Biochemist: The target is the bacterial putative septation protein SpoVG: MQVTEVRIRKVGQDGSKMKAVCSVTFDNVFVVHDIKVVEGERGLFVAMPSRRTPAGEFRDIAHPITSDARQTIQEAILKAYQEME

The starting nanobody is: QVQLVESGGGLVQAGGSLRLSCAASRRDSGLSTMAWFRQAPGKEREFVAKIFSYSGRTTYGDSVKGRFTISRDKGKNTVYLQMDSLKPEDTAVYYCAADVEVILSTNPNSYEYWGQGTQVTVSS

Co-folded model of the target and the binder:
């Protein structure tokens, strides 16, 4: 499984924790939208798209299930994020 | 929406140089990726070069690396392609392309905005 496209745009006002929204295409055949770049206490992190549960928690609707996939996705997204600064 | 206008094409002898320009119609169009593609007769559009508006980082197609240079002015509304050491196989229509998003791929189908193209002909 290869990341074959990343598209990213800035969102939010200055000071907002949500910095960007992006999409990632895998193997030229599958895309995940609504992935977010968020500023946390230890720097930027990538948040997968999620939905609100009845208990008020958010649960990812799409996410990597191996550490290698997670790293590949995060590296590609944060590389694209750097091109916006 | 955004219109892109290329200029600077023409006829040149092999070994010569040309500089193409692409101007965006609006000063604050928000374009994050600007690129050049080319299409020779009977061939598909081929990636030539791209530049990210904010970082200034550039990427080149293998066939032009070391001979072509993409750049932009300080206003971010105009992108240039300096073409040196031109060869007959560089003969093509050159297109400016752009998008409001940062696009890492070199696929022409990823770009939303396109110019009309400018002809470059390199004679022997």

Structural biologist: The structures and the effects on binding are all computed rather than measured, so they may be mistaken.

Biochemist: Numbering each chain sequentially, what does S110K do in the nanobody's CDR3?

Structural biologist: It is expected to reduce affinity. Ser110 hydrogen-bonds to the target's Glu5 and, through its backbone, to Arg7, both on one strand. With lysine the model finds no reliable placement for the nanobody. Lysine could in principle pair with Glu5, but it may be too long for this spot, and it brings a positive charge near Arg7.

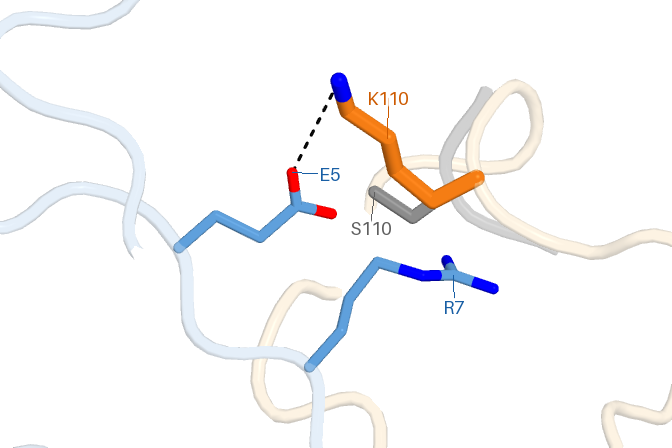
S110K beside the target's Glu5 and Arg7, with the old side chain in gray, the new one in orange and target residues in blue. These views use one predicted model apiece and draw its polar contacts as dashes; some don't hold up in repeat predictions, and the text doesn't count them.

Biochemist: What about S55I+L104I, in CDR2 and CDR3?

Structural biologist: That candidate ranks far lower than the starting design. Ser55 hydrogen-bonds to Glu83 on the target's helix, while Leu104 pairs its backbone with the target's Val6 and rests against Val6 and Ala80. The variant's binding mode is uncertain. Isoleucine has no hydroxyl to offer Glu83, and its shape may fit differently at 104, but I cannot separate the two effects.

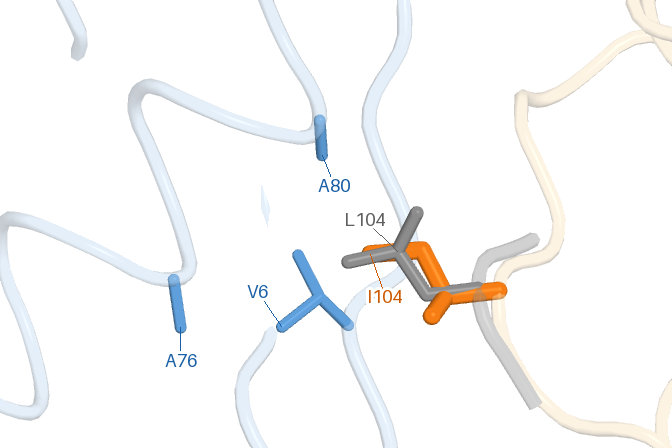
L104I near the target's Val6, Ala76 and Ala80, with the variant laid onto the earlier design's pose.

Biochemist: How does V100Q+S110D, both in CDR3, compare?

Structural biologist: Predicted binding is reduced. Val100 has no consistent contact with the target, so any effect there may come through the loop's shape. Aspartate at 110 would put a negative charge beside the target's Glu5, where serine makes a hydrogen bond. Repulsion is plausible, though there is no dependable complex to check it against.

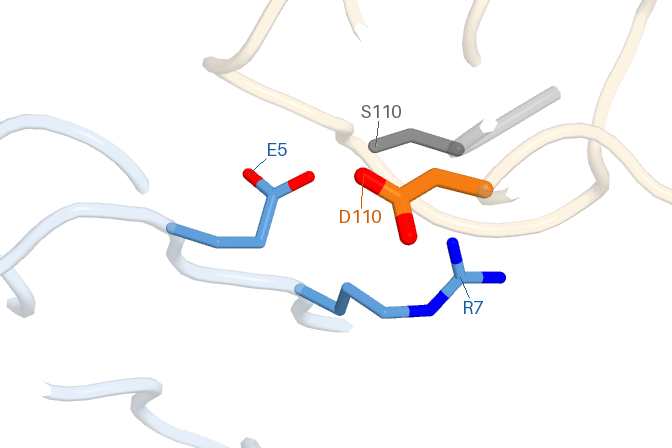
S110D with the target's Glu5 and Arg7.

Biochemist: And I103V+S105R, in the same loop?

Structural biologist: It is less likely to bind, by the model. Ile103 lies against the target's Arg7, and Ser105 touches and hydrogen-bonds to Glu5. Valine offers less surface, and arginine may overshoot a partner that serine already reaches. The variant does not dock convincingly, and either replacement could be responsible.

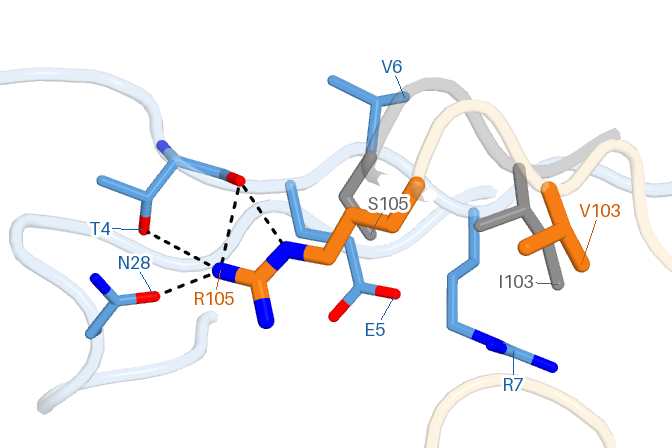
S105R and I103V near the target's Thr4, Glu5, Val6, Arg7 and Asn28.

Biochemist: What happens with Y54N+V102L, in CDR2 and CDR3?

Structural biologist: The pair is expected to hurt. Tyr54 covers Met84 and Glu85 at the target's C-terminus. Val102 forms a backbone hydrogen bond with the target's Ile8 and sits against Ile8, Ala80 and Glu83, spanning strand and helix. No clear pose emerges for the variant. Losing the ring, crowding the valine's site, or both could explain it.

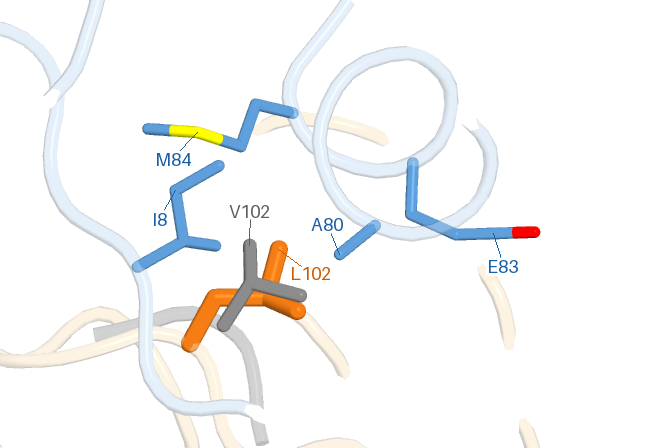
V102L among the target's Ile8, Ala80, Glu83 and Met84.

Biochemist: What does F52S do in CDR2?

Structural biologist: It ranks lower. Phe52 presses against the target's Glu83, and with serine the complex becomes uncertain. Although glutamate is charged, its side chain has a nonpolar stem that a ring can cover. I infer that serine is too small to provide that surface.

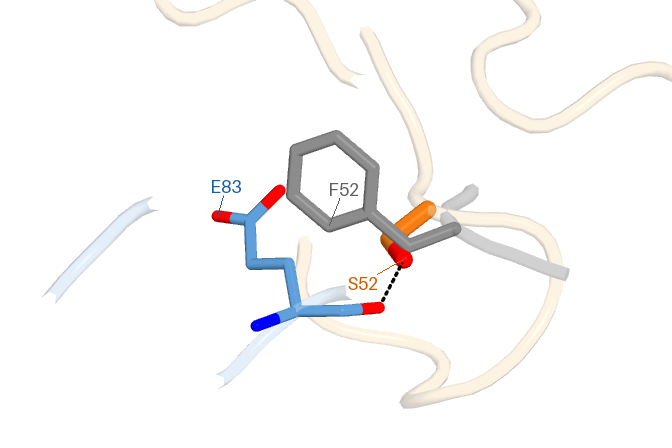
F52S next to the target's Glu83.

Biochemist: And Y54F, also in CDR2?

Structural biologist: Predicted binding is essentially unchanged. Phenylalanine keeps tyrosine's contact with the target's Met84 and loses the one with Glu85, which suggests that neither the hydroxyl nor the Glu85 contact adds much. The starting design remains the running best.

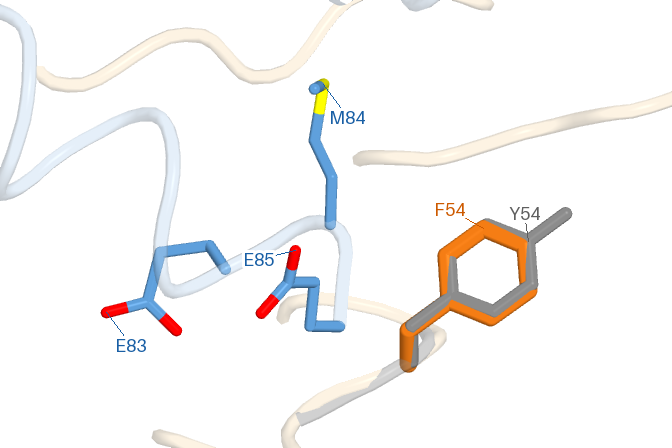
Y54F with the target's Glu83, Met84 and Glu85.

Biochemist: How does T106N fare in CDR3?

Structural biologist: It is expected to enhance affinity greatly, and it becomes the running best. Neither threonine nor asparagine makes a steady contact with the target here, but the neighbouring Leu104 and Ser105 each gain a hydrogen bond from their backbone to the target's Glu5. Asparagine adopts turn conformations more readily than threonine, so it may let the loop settle against the strand.

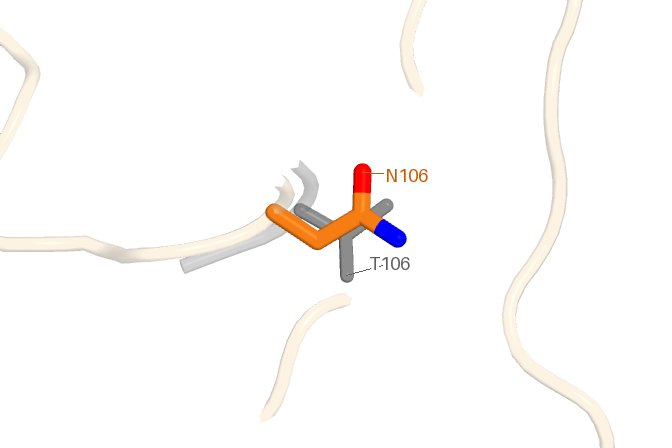
T106N, with no target residue close enough to be drawn.

Biochemist: With Asn106 in place, what does E101F do in that loop?

Structural biologist: Predicted binding is sharply reduced from the running best. Glu101 lies along the target's Arg7, Ile8 and Arg9 and forms salt bridges with both arginines. Phenylalanine cannot make those bridges, and the model no longer settles on a pose. The negative charge is probably what this basic patch needs.

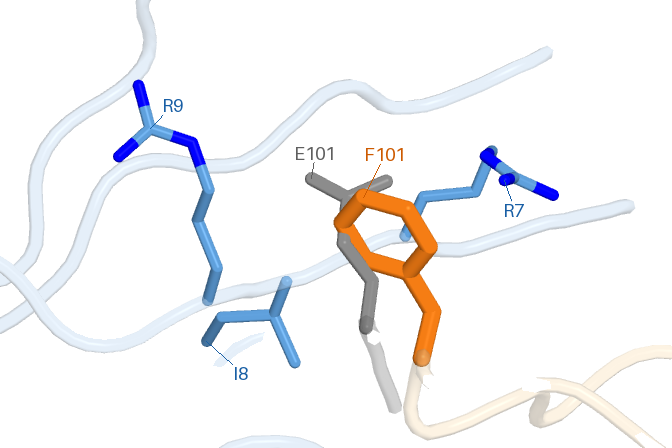
E101F beside the target's Arg7, Ile8 and Arg9.

Biochemist: What about I103Y, two residues along?

Structural biologist: That candidate is much less likely to bind, by the model. Ile103 rests on the target's Arg7, between two nanobody residues whose backbones pair with the strand. Tyrosine can stack on arginine in other settings, but here it yields no trustworthy complex. Its larger ring may disturb the close fit.

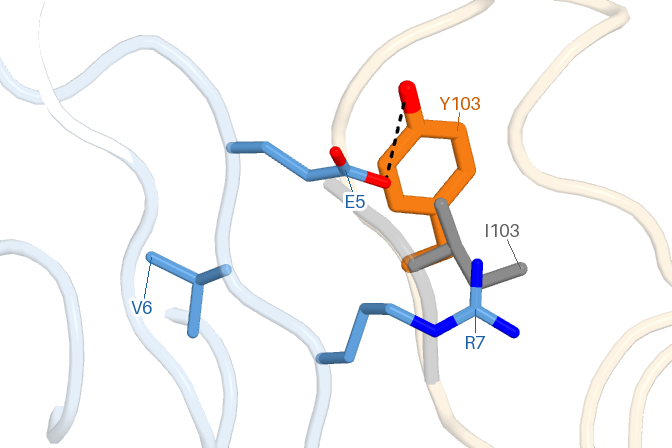
I103Y with the target's Glu5, Val6 and Arg7.

Biochemist: And I103D at the same position?

Structural biologist: It ranks far lower too. Aspartate might seem a natural partner for the target's Arg7, yet the binding mode becomes unclear. It gives up isoleucine's nonpolar surface, suits an extended backbone poorly and adds negative charge near the target's Glu5. Isoleucine's particular size and shape seem to matter more than another possible charge pair.

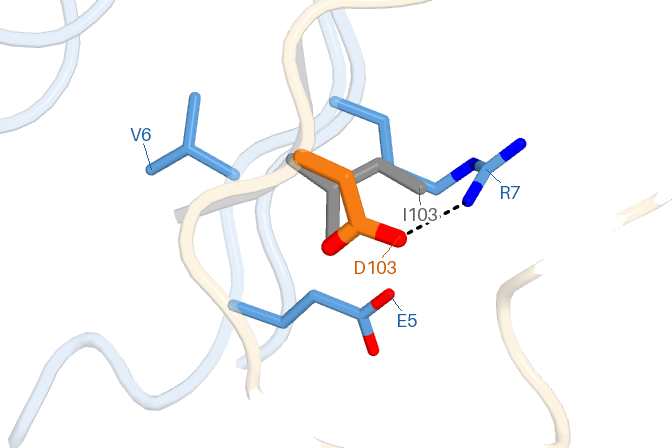
I103D with the target's Glu5, Val6 and Arg7.

Biochemist: What comes of V102Y+S110R, both in CDR3?

Structural biologist: Together they are expected to hurt badly. Tyrosine would have to fit where Val102 nestles between the target's Ile8 and its helix, and arginine replaces the small serine that bonds to Glu5 and Arg7. No reliable arrangement is found. Crowding at either site would agree with the earlier candidates, but this pair cannot tell us which matters.

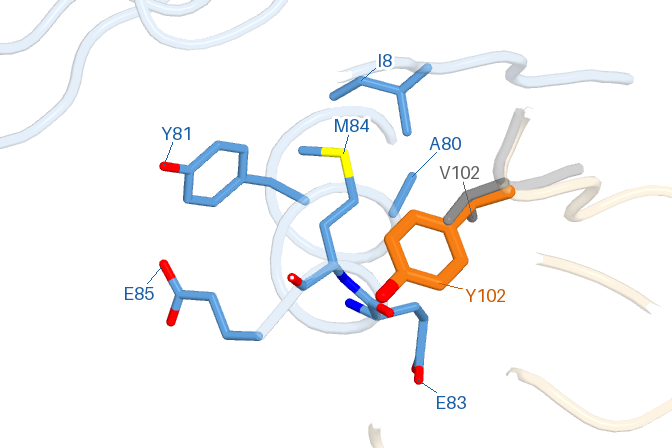
V102Y near the target's Ile8, Ala80, Glu83 and Met84, with the variant laid onto the earlier design's pose.

Biochemist: How about L104T+S110A, again in CDR3?

Structural biologist: Predicted binding is improved, and this becomes the running best. Thr104 keeps leucine's backbone pairing with the target's Val6 and its contacts with Val6 and Ala80, and its hydroxyl adds a hydrogen bond to the Val6 backbone. Ala110 keeps the backbone bond to Arg7 but loses serine's bond to Glu5. The backbone bonds from nanobody residues 104 and 105 to Glu5 also go, while Ile103 now touches Glu5.

Threonine's extra bond may outweigh those losses, though neither replacement appears alone, so the credit belongs to the pair. Position 110 can apparently do without a hydroxyl.

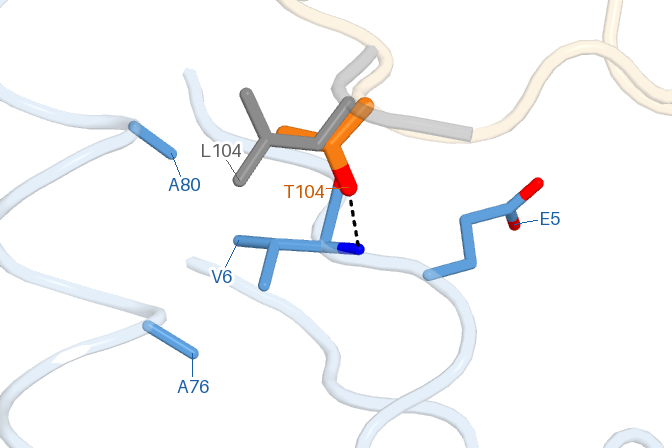
L104T with the target's Glu5, Val6, Ala76 and Ala80.

Biochemist: On the design carrying Thr104, Asn106 and Ala110, what does F52H+I103N do?

Structural biologist: It is expected to reduce affinity substantially. Phe52 in CDR2 covers the target's Glu83, and Ile103 in CDR3 lies across Glu5 and Arg7. Both replacements make a nonpolar contact more polar, and the predicted complex becomes unreliable. Lost packing would fit the earlier results at both positions, although their shares here are unknown.

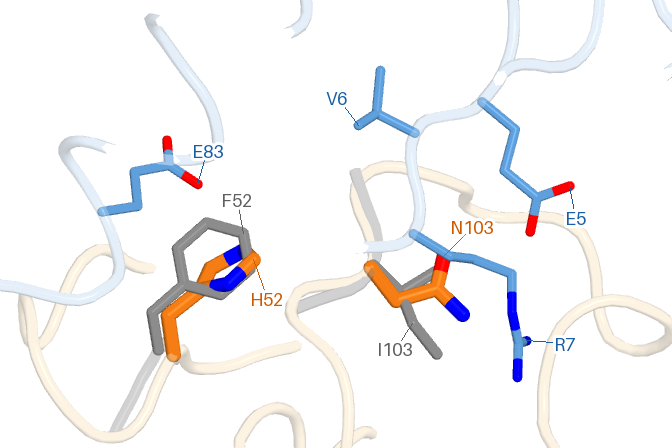
I103N and F52H with the target's Glu5, Val6, Arg7 and Glu83.

Biochemist: What is the result for E101R in CDR3?

Structural biologist: The model makes it far less likely to bind. Glu101 bridges the target's Arg7 and Arg9, whereas arginine would face them with a like charge, and no convincing pose remains. Since both a neutral ring and a positive side chain fare badly, the salt bridges are the likeliest thing being missed.

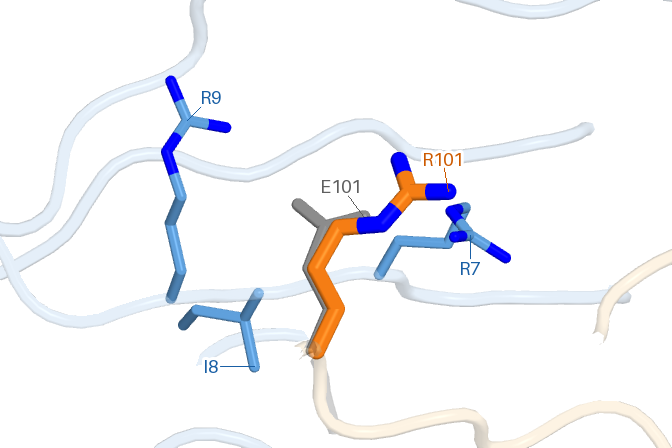
E101R beside the target's Arg7, Ile8 and Arg9, with the variant laid onto the earlier design's pose.

Biochemist: And D99K+T104S, in that same loop?

Structural biologist: Predicted binding is greatly reduced. Asp99 forms a salt bridge with the target's Arg7, which lysine would be expected to repel. Serine keeps a hydroxyl at 104 but lacks threonine's methyl group, so it may fill the space by Val6 and Ala80 less well. With the variant's placement in doubt and the edits combined, neither explanation is established.

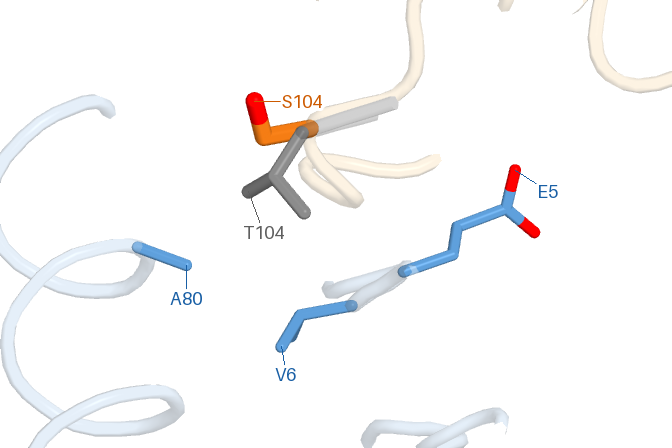
T104S near the target's Glu5, Val6 and Ala80, with the variant laid onto the earlier design's pose.

Biochemist: What about F52I+R57F in CDR2?

Structural biologist: It ranks much lower than the running best. Phe52 and Arg57 both lie against the target's Glu83, and Arg57 also forms a salt bridge with it. The pair removes the ring from one position and the charge from the other, and the model cannot place the nanobody with any assurance. Either loss could weaken the hold on the helix.

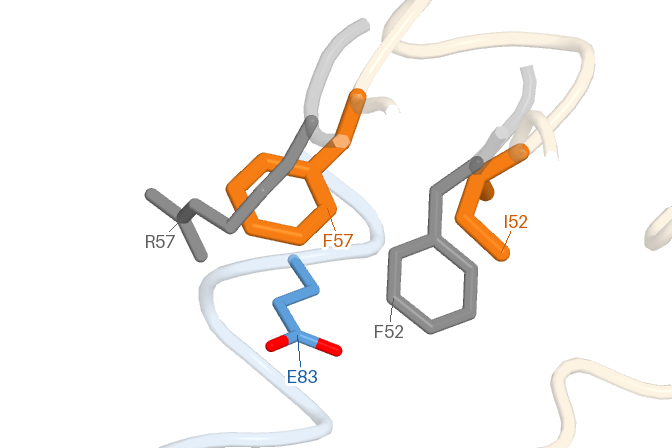
R57F and F52I around the target's Glu83.

Biochemist: Which design comes out best overall?

Structural biologist: The one carrying L104T+T106N+S110A. It ranks far higher than the start, and its interface is predicted with confidence. Its sequence is: QVQLVESGGGLVQAGGSLRLSCAASRRDSGLSTMAWFRQAPGKEREFVAKIFSYSGRTTYGDSVKGRFTISRDKGKNTVYLQMDSLKPEDTAVYYCAADVEVITSNNPNAYEYWGQGTQVTVSS

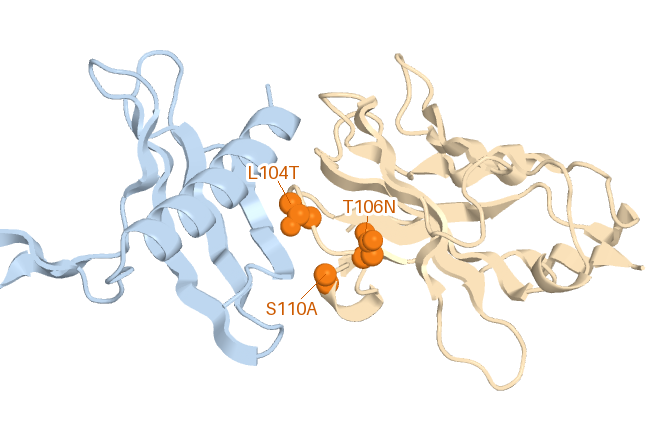
The whole final complex, with the target in pale blue, the nanobody in pale orange and the side chains that differ from the start as orange spheres.

Biochemist: So what does this target want from a binder?

Structural biologist: The predictions favor a CDR3 that runs along the target's strand, with Val102 and Thr104 pairing their backbones with Ile8 and Val6 and their compact side chains reaching the helix. They favor acids at nanobody positions 99 and 101 facing the target's arginines, with the clearest evidence for Glu101. Isoleucine suits 103, and Ser105 supplies a hydrogen bond to the target's Glu5. Asparagine at 106 appears to help indirectly, and 110 seems best kept small and uncharged.

In CDR2, they favor Phe52, Ser55 and Arg57 around the target's Glu83, offering a ring, a hydroxyl and a positive charge, with either tyrosine or phenylalanine at 54 against Met84. The support for positions 55, 57, 99, 102 and 105 rests on contacts and combined edits, so it is less certain.

The things to avoid, by these predictions, are losing the acid at 101, putting tyrosine or aspartate at 103, stripping the ring from 52 and placing a long basic side chain at 110. Enlarging Val102 also looks risky.